Designing a minibinder against an Acinetobacter toxin domain

Target sequence: MPQDAKRRKLTLPAAGTTDDYGYEYKWSTDKGTTQTVRIHGPDDHAPNGANAKDGWIVRVMDGKKSMDVNGNYHPPGIFNSNSPSYDPVKINDVHIPIKKPTVFPEGN

Starting binder sequence: NSENLTPKEAAKLYKFMAFIYRLLLEGARDRARAAGLTGVTDYELKKEAFAVFKNHMRKLFGDTPAVNELMRRIALEYGLNPAEVLQ

Backbone model:
């Protein structure tokens, strides 16, 4: 983990589950920008066919911008259906499919 | 400064980076299996996952000698050629 990384447990999507839903890791760069890695399991509210509905995903964020598999950052407005930036394809692209973790690294 | 890592800091960052790469690679393996991709070798999956991994780690932690050395170690751990994957 980065030296100052903080780990936060994500809120369970439904009552009664005993499995960890996921974790978020946050830290600051030398320039004061916030970096985030967020790993979580399937989200029942995600659209059918979306990566986030089908399995575990990782999101990589710089501030409020999310990175796709090619390293391109996308603004938070892609998530807002009332924004001119709204883009469901880009929403899906920033949810990178992964295998369900068996162990999560500790934070600092 | 983040460009000069102590051994303890480097070990913690390495563990986190290796965790991310493993999840990306294992996810790529699962997706290839589910899609029935019989012409894709495991070595090709390792390289594809490493390209994603490299782009993310350089953006998150910097394109610095320290970060690239940790990625070089991870590449060697998985049987990849660092000169090929860390261009």
């Amino acid at each position: 983990m980065p030296q100052d990384a903080k780990r936060r447990k994500l809120t369970l999507p439904a009552a009664g589950t005993t499995d960890d839903y996921g974790y978020e890791y946050k830290w600051s760069t030398d320039k004061g920008t916030t970096q985030t890695v967020r790993i979580h399991g399937p989200d029942d509210h995600a659209p059918n066919g979306a990566n986030a509905k089908d399995g575990w995903i990782v999101r990589v964020m710089d501030g409020k911008k999310s990175m796709d598999v090619n390293g391109n950052y996308h603004p938070p407005g892609i998530f807002n259906s009332n924004s001119p930036s709204y883009d469901p394809v880009k929403i899906n692209d920033v949810h990178i499919p992964i295998k369900k973790p068996t162990v999560f690294p500790e934070g600092n | 400064n983040s460009e000069n890592l102590t051994p303890k800091e480097a070990a913690k960052l390495y563990k986190f980076m290796a965790f991310i790469y493993r999840l990306l690679l294992e996810g790529a393996r699962d997706r290839a299996r589910a899609a029935g991709l019989t012409g894709v070798t495991d070595y090709e999956l390792k390289k594809e996952a490493f390209a994603v991994f490299k782009n993310h780690m350089r953006k998150l932690f910097g394109d610095t000698p320290a970060v690239n050395e940790l990625m070089r170690r991870i590449a060697l751990e998985y049987g990849l050629n660092p000169a090929e994957v860390l261009q």

The target is a polymorphic toxin type 30 domain-containing protein from Acinetobacter nosocomialis. The site spans a largely hydrophobic strand surface, including Tyr25, Trp27, Val37, Ile39, Val60 and Met67, together with loops at the N-terminus and around Ile96 to Pro105. The 87-residue binder meets it mainly through its first two helices.

Every complex here is a computed model, and every binding outcome is a prediction rather than a measurement. Each step mutates the baseline, meaning the best binder so far, and is compared with it.

1. Q: What does p.Arg31Glu do in the first helix? A: It is predicted to bind more weakly. Binder Arg31 rests against target Pro97 and hydrogen-bonds to its backbone. Glutamate is shorter and cannot donate that bond, which may explain why the variant has no reliable placement. The starting design remains the baseline.

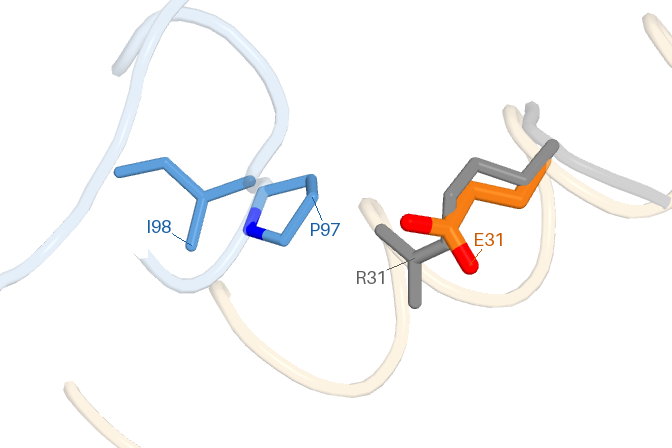
The p.Arg31Glu site near target Pro97 and Ile98, with the old side chain gray, the new one orange and target residues blue. These views use one predicted model apiece and draw its polar contacts as dashes; the text follows the consensus of the predictions, so the two can differ.

2. Q: How does p.Phe19Leu + p.Arg22Glu + p.Lys59Tyr fare? A: It ranks far worse and is dropped. Binder Phe19 lies against target Ile39, Pro101, Phe104 and Pro105, Arg22 grazes target Thr102, and Lys59 leans on target Met67. Leucine may fill the hydrophobic patch less well, but with the variant's position uncertain, no single mutation can be blamed.

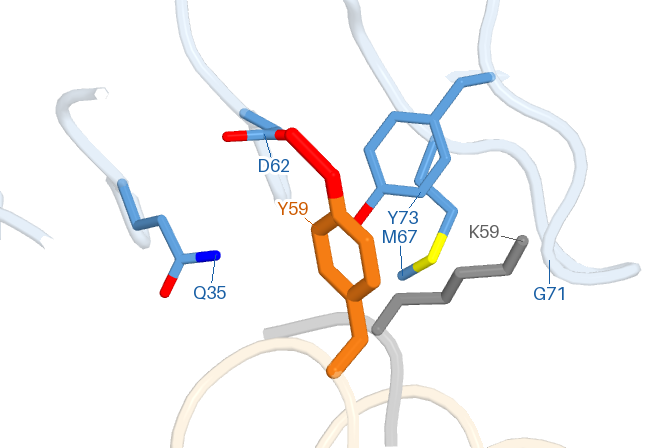
The p.Lys59Tyr site with target Gln35, Met67, Gly71 and Tyr73.

3. Q: What follows from p.Glu9Ser + p.Lys59Met + p.Leu60Ile? A: Computed binding goes down, so the baseline stays. Binder Glu9 contacts target Gln3, Lys59 contacts target Met67, and Leu60 nestles among target Trp27, Gln35 and Val60. Isoleucine branches closer to the backbone and might fit poorly, though the model gives no dependable arrangement and the effects cannot be separated.

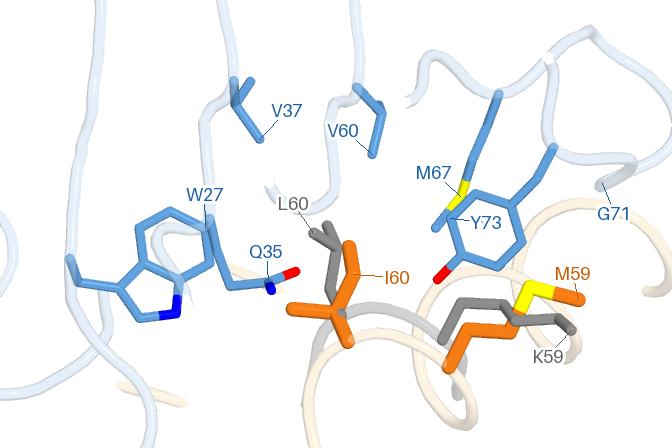
The p.Leu60Ile and p.Lys59Met sites with target Trp27, Gln35, Val60 and Met67.

4. Q: What is the effect of p.Ser2Glu + p.Phe19Tyr + p.Leu60Gln? A: The set is expected to hurt and is not kept. Binder Ser2 only brushes target Asp30, which glutamate could repel, while the other mutations bring polar groups to the hydrophobic contacts of Phe19 and Leu60. Any of these could contribute, and the resulting complex is too uncertain to say which.

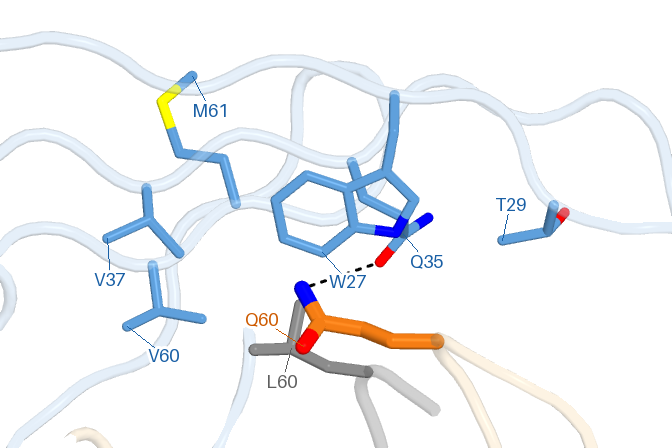
The p.Leu60Gln site with target Trp27, Gln35, Val37 and Val60.

5. Q: How does p.Lys12Phe, in the first helix, compare? A: It is predicted to bind much more weakly and is discarded. Binder Lys12 lies along target Met1, and their backbones share a hydrogen bond. Phenylalanine could in principle keep that bond, so its rigid bulk or lack of charge may be why no clear binding mode emerges.

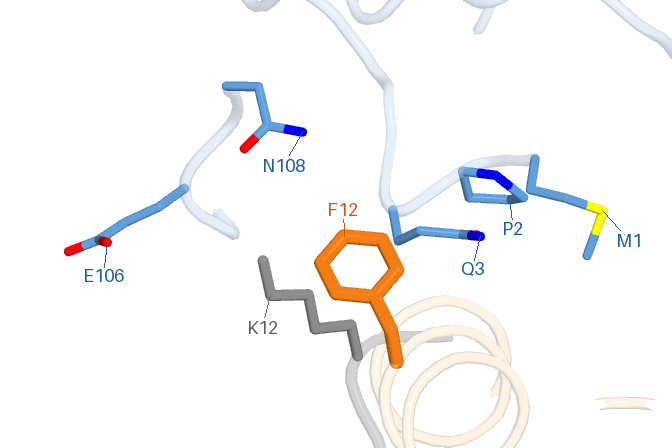
The p.Lys12Phe site with target Met1, Gln3, Glu106 and Asn108.

6. Q: What does p.Phe61Leu do in the second helix? A: It is expected to reduce affinity, and Phe61 stays. The binder's ring sits against target Pro2 and Trp27, both good partners for a flat aromatic surface. Leucine offers less of that surface, a possible reason this variant cannot be placed with confidence.

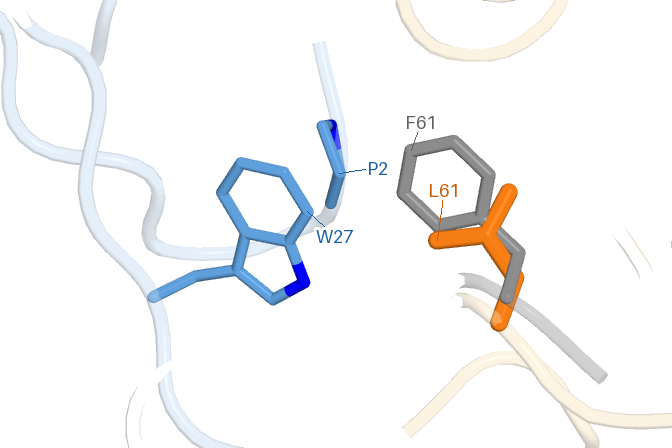
The p.Phe61Leu site with target Pro2 and Trp27.

7. Q: And p.Phe61Val at the same position? A: Computed binding falls steeply, leaving the baseline unchanged. Valine is shorter than leucine and less suited to a helix, so it probably struggles to reach target Pro2 and Trp27. Its actual contacts are unresolved.

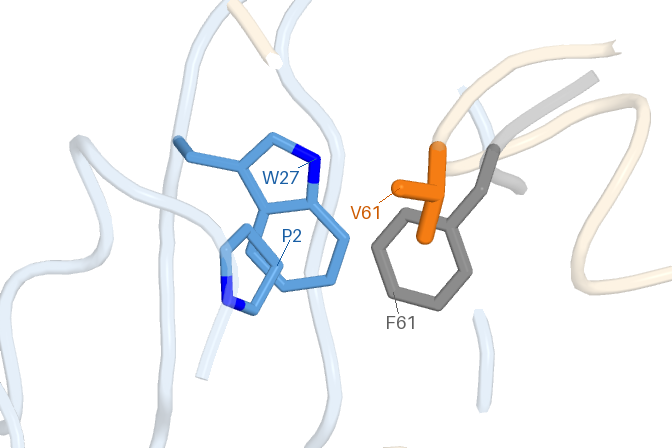
The p.Phe61Val site with target Pro2 and Trp27.

8. Q: What comes of p.Phe16Met in the first helix? A: It ranks far worse and is set aside. Binder Phe16 sits among target Met1, Pro2, Tyr25 and Val37, bridging the N-terminus and the strands. Methionine is hydrophobic too, but its flexible chain may not replace the ring's broad surface, and the model finds no convincing fit.

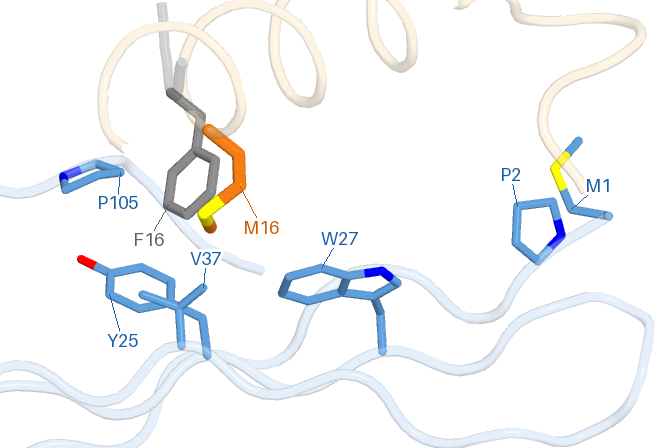
The p.Phe16Met site with target Met1, Pro2, Tyr25 and Val37.

9. Q: How does p.Lys12Leu perform? A: It is expected to hurt, so Lys12 stays. The binder's contact with target Met1 gives way to an uncertain placement. Since leucine and phenylalanine both rank below lysine, the position seems to favor a long, flexible or charged side chain over a purely hydrophobic one.

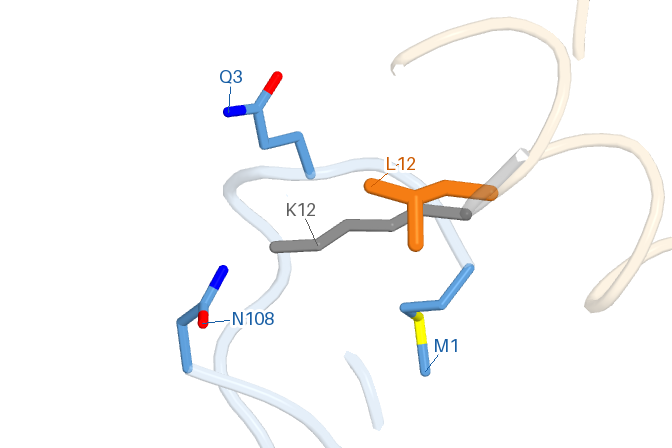
The p.Lys12Leu site with target Met1, Gln3 and Asn108.

10. Q: What does p.Ser2Tyr do in the N-terminal loop? A: It is predicted to bind more tightly and becomes the baseline. Where binder Ser2 skims target Asp30, tyrosine lightly meets target Pro2 and Trp27. Elsewhere, binder His56 loses its hydrogen bond to the backbone of target Asp68. The ring may help cover a hydrophobic edge, but such faint contacts do not fully explain the gain.

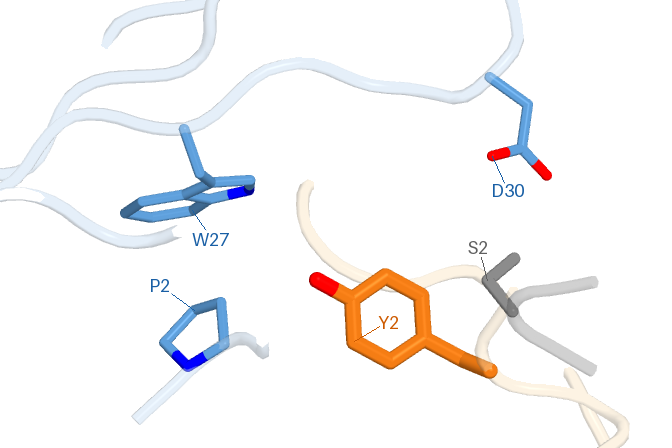
The p.Ser2Tyr site with target Pro2, Trp27 and Asp30.

11. Q: What is the result of p.Leu23Phe in the first helix? A: It is expected to reduce affinity sharply and is not adopted. Binder Leu23 presses on target Ile98 and Pro101 and makes a backbone-to-backbone hydrogen bond with target Lys99. A larger ring may crowd this close approach, although the variant yields no trustworthy geometry.

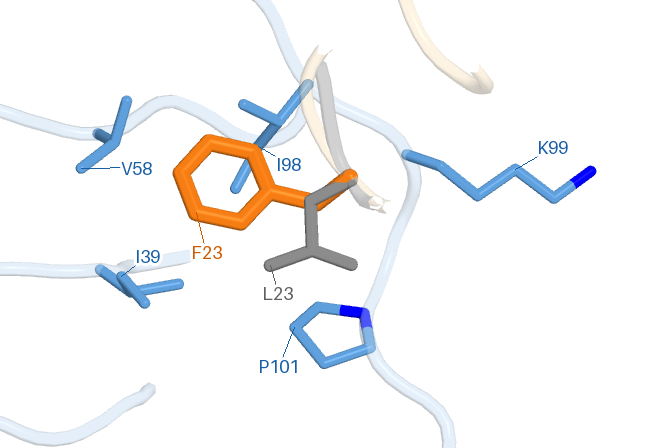
The p.Leu23Phe variant overlaid on the baseline's pose, with target Ile39, Ile98, Lys99 and Pro101.

12. Q: How does p.Leu23Phe + p.Asp30Ser + p.Lys59Pro rank? A: Far worse, and the baseline holds. Besides the bulk at position 23, serine removes binder Asp30's salt bridge to target Lys99. Proline may distort the second helix, where binder Lys59 now contacts target Met67 and Tyr73 and hydrogen-bonds to the Gly71 backbone. The new arrangement is unclear, and p.Leu23Phe alone already brings a large predicted loss.

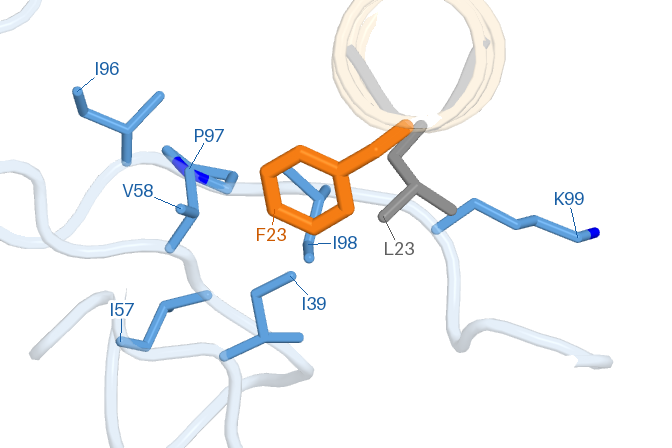
The p.Leu23Phe site in this variant, overlaid on the baseline's pose, with target Ile39, Val58, Ile98 and Lys99.

13. Q: What about p.Asp30Asn on its own? A: Computed binding drops a long way, and binder Asp30 is retained. Asparagine has nearly the same shape but lacks the negative charge needed for a salt bridge with target Lys99. The variant has no well-defined position on the target, suggesting that this charge matters.

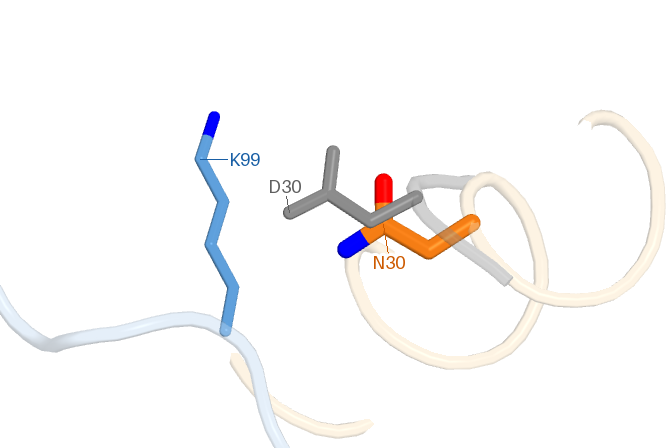
The p.Asp30Asn site with target Lys99.

14. Q: Where does p.Phe16Thr leave the design? A: It is predicted to bind far more weakly and is rejected. Small, polar threonine probably leaves a gap against target Met1, Pro2, Tyr25 and Val37, though its contacts cannot be established. Together with the methionine result, this points to a need for the ring.

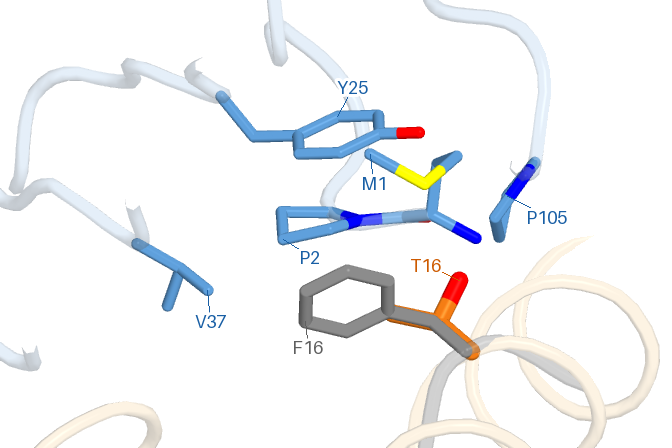
The p.Phe16Thr variant overlaid on the baseline's pose, with target Met1, Pro2, Tyr25 and Val37.

15. Q: What happens with p.Leu23Gly? A: It is expected to enhance affinity greatly and joins p.Ser2Tyr in the baseline. Glycine gives up leucine's packing on target Ile98 and Pro101 but keeps the backbone bond to Lys99. Binder Phe16 gains target Trp27, while binder Asn55 and His56 hydrogen-bond to the backbones of target Val69 and Asp68, respectively. In exchange, Arg31 loses its bond to target Pro97, and His56 its packing on target Val69 and Ile96. Removing bulk plausibly lets the helices settle differently, which also fits the phenylalanine result.

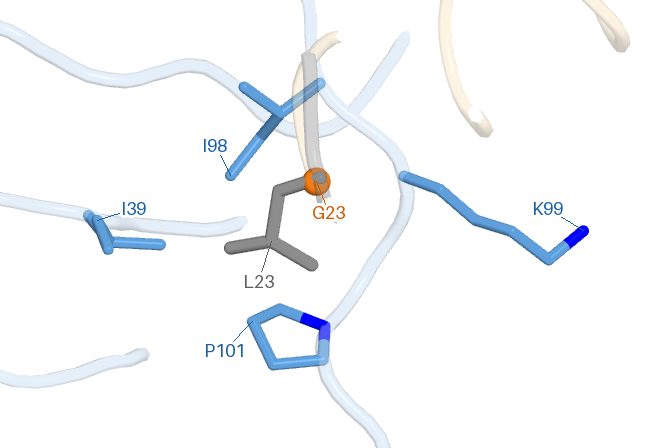
The p.Leu23Gly site with target Ile39, Ile98, Lys99 and Pro101.

16. Q: What does p.Asn1Ser + p.His56Phe + p.Glu84Asp bring? A: Computed binding goes up, and all three carry forward. Binder residue 1 keeps its backbone hydrogen bond to target Asp30, and residue 84 makes no lasting contact before or after. Phe56 retains histidine's packing on target Val60 and Met67 and adds Ile96, but loses the bond to the Asp68 backbone. A nonpolar ring suits these neighbors, though the gain can only be credited to the set.

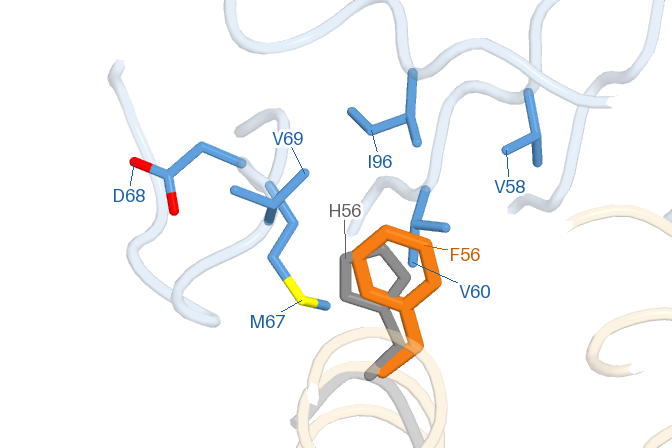
The p.His56Phe site with target Val60, Met67, Asp68 and Ile96.

17. Q: How does p.Phe56Tyr compare? A: It ranks worse, so binder Phe56 remains. Tyrosine still contacts target Val60, Met67 and Ile96 and also touches Asp68, but makes no hydrogen bond. Its hydroxyl may be partly buried without a partner, a cost that the added contact would not repay.

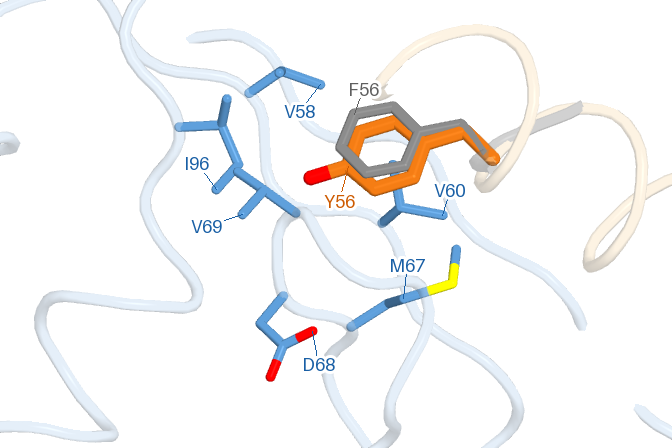
The p.Phe56Tyr site with target Val60, Met67, Asp68 and Ile96.

18. Q: What does p.Phe61Leu do on the present baseline? A: Predicted binding is about the same, and the mutation is not kept. Leucine only grazes target Pro2 and Trp27, where phenylalanine packs, while binder Leu13 gains contact with target Met1. The contrast with step 6 suggests that the mutations adopted since then make this ring less critical.

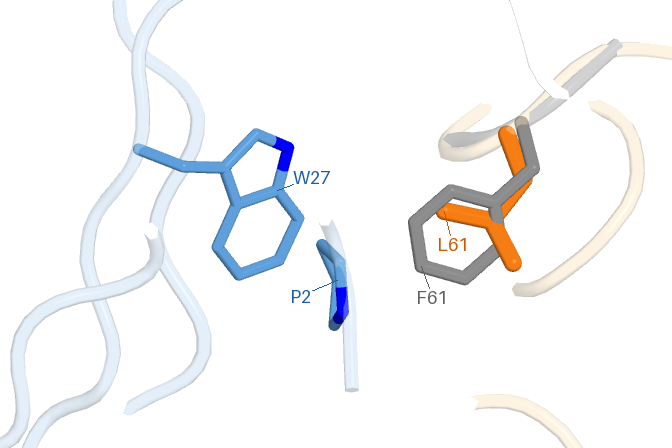
The p.Phe61Leu site with target Pro2 and Trp27.

19. Q: What is the effect of p.Tyr14Lys in the first helix? A: It ranks about level, and the baseline stands. Neither tyrosine nor lysine has a persistent contact with the target, which likely explains why this binder position tolerates such different chemistry.

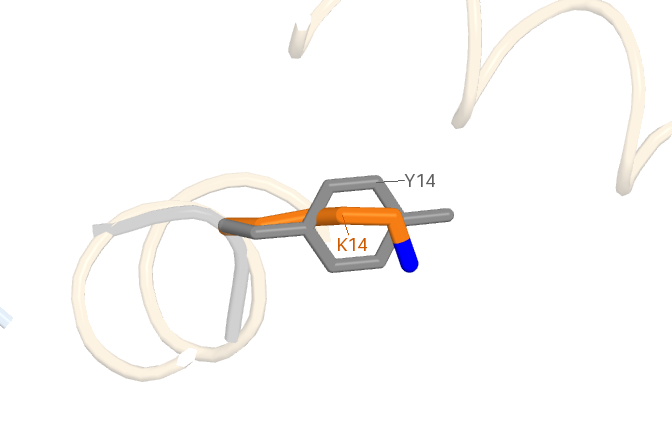
The p.Tyr14Lys site, with no target residue close enough to be drawn.

The best design comes from step 16 and carries p.Asn1Ser + p.Ser2Tyr + p.Leu23Gly + p.His56Phe + p.Glu84Asp. It ranks far better than the start, with a confidently modeled interface.

Final binder sequence: SYENLTPKEAAKLYKFMAFIYRGLLEGARDRARAAGLTGVTDYELKKEAFAVFKNFMRKLFGDTPAVNELMRRIALEYGLNPADVLQ

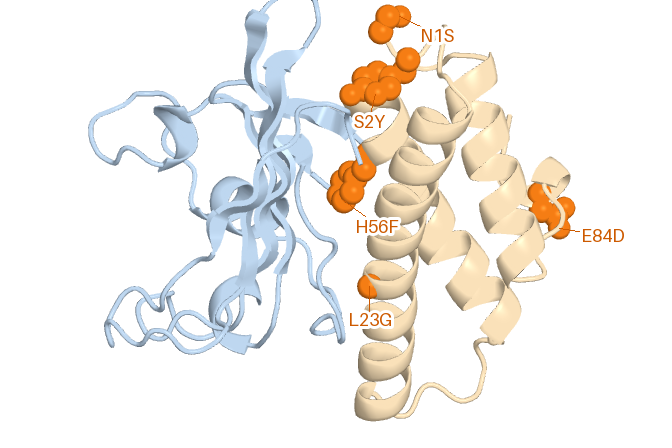
The whole final complex, with the target pale blue, the binder pale orange and side chains that differ from the start shown as orange spheres.

The predictions favor a binder that covers the target's hydrophobic surface with well-fitted nonpolar side chains. Binder Phe16 supplies a ring against target Met1, Pro2, Tyr25, Trp27 and Val37, and Phe56 is preferred to tyrosine beside target Val60, Met67 and Ile96. Binder Phe19, on the target's Ile39 and Pro101 to Pro105 patch, and Leu60, by target Trp27, also look worth keeping, although they are only changed in combinations. At position 61, phenylalanine is the safest choice, with leucine tolerated in the improved design. Tyrosine is favored over serine at position 2, despite its slight contact.

Beside target Lys99, the models favor glycine at binder position 23, preserving the backbone hydrogen bond with minimal bulk, and a negative charge at position 30. They also favor binder Lys12 along target Met1 and Arg31 against target Pro97. They argue against a large side chain at 23, a neutral one at 30, hydrophobic replacements at 12, an acid at 31, valine at 61 and loss of the ring at 16.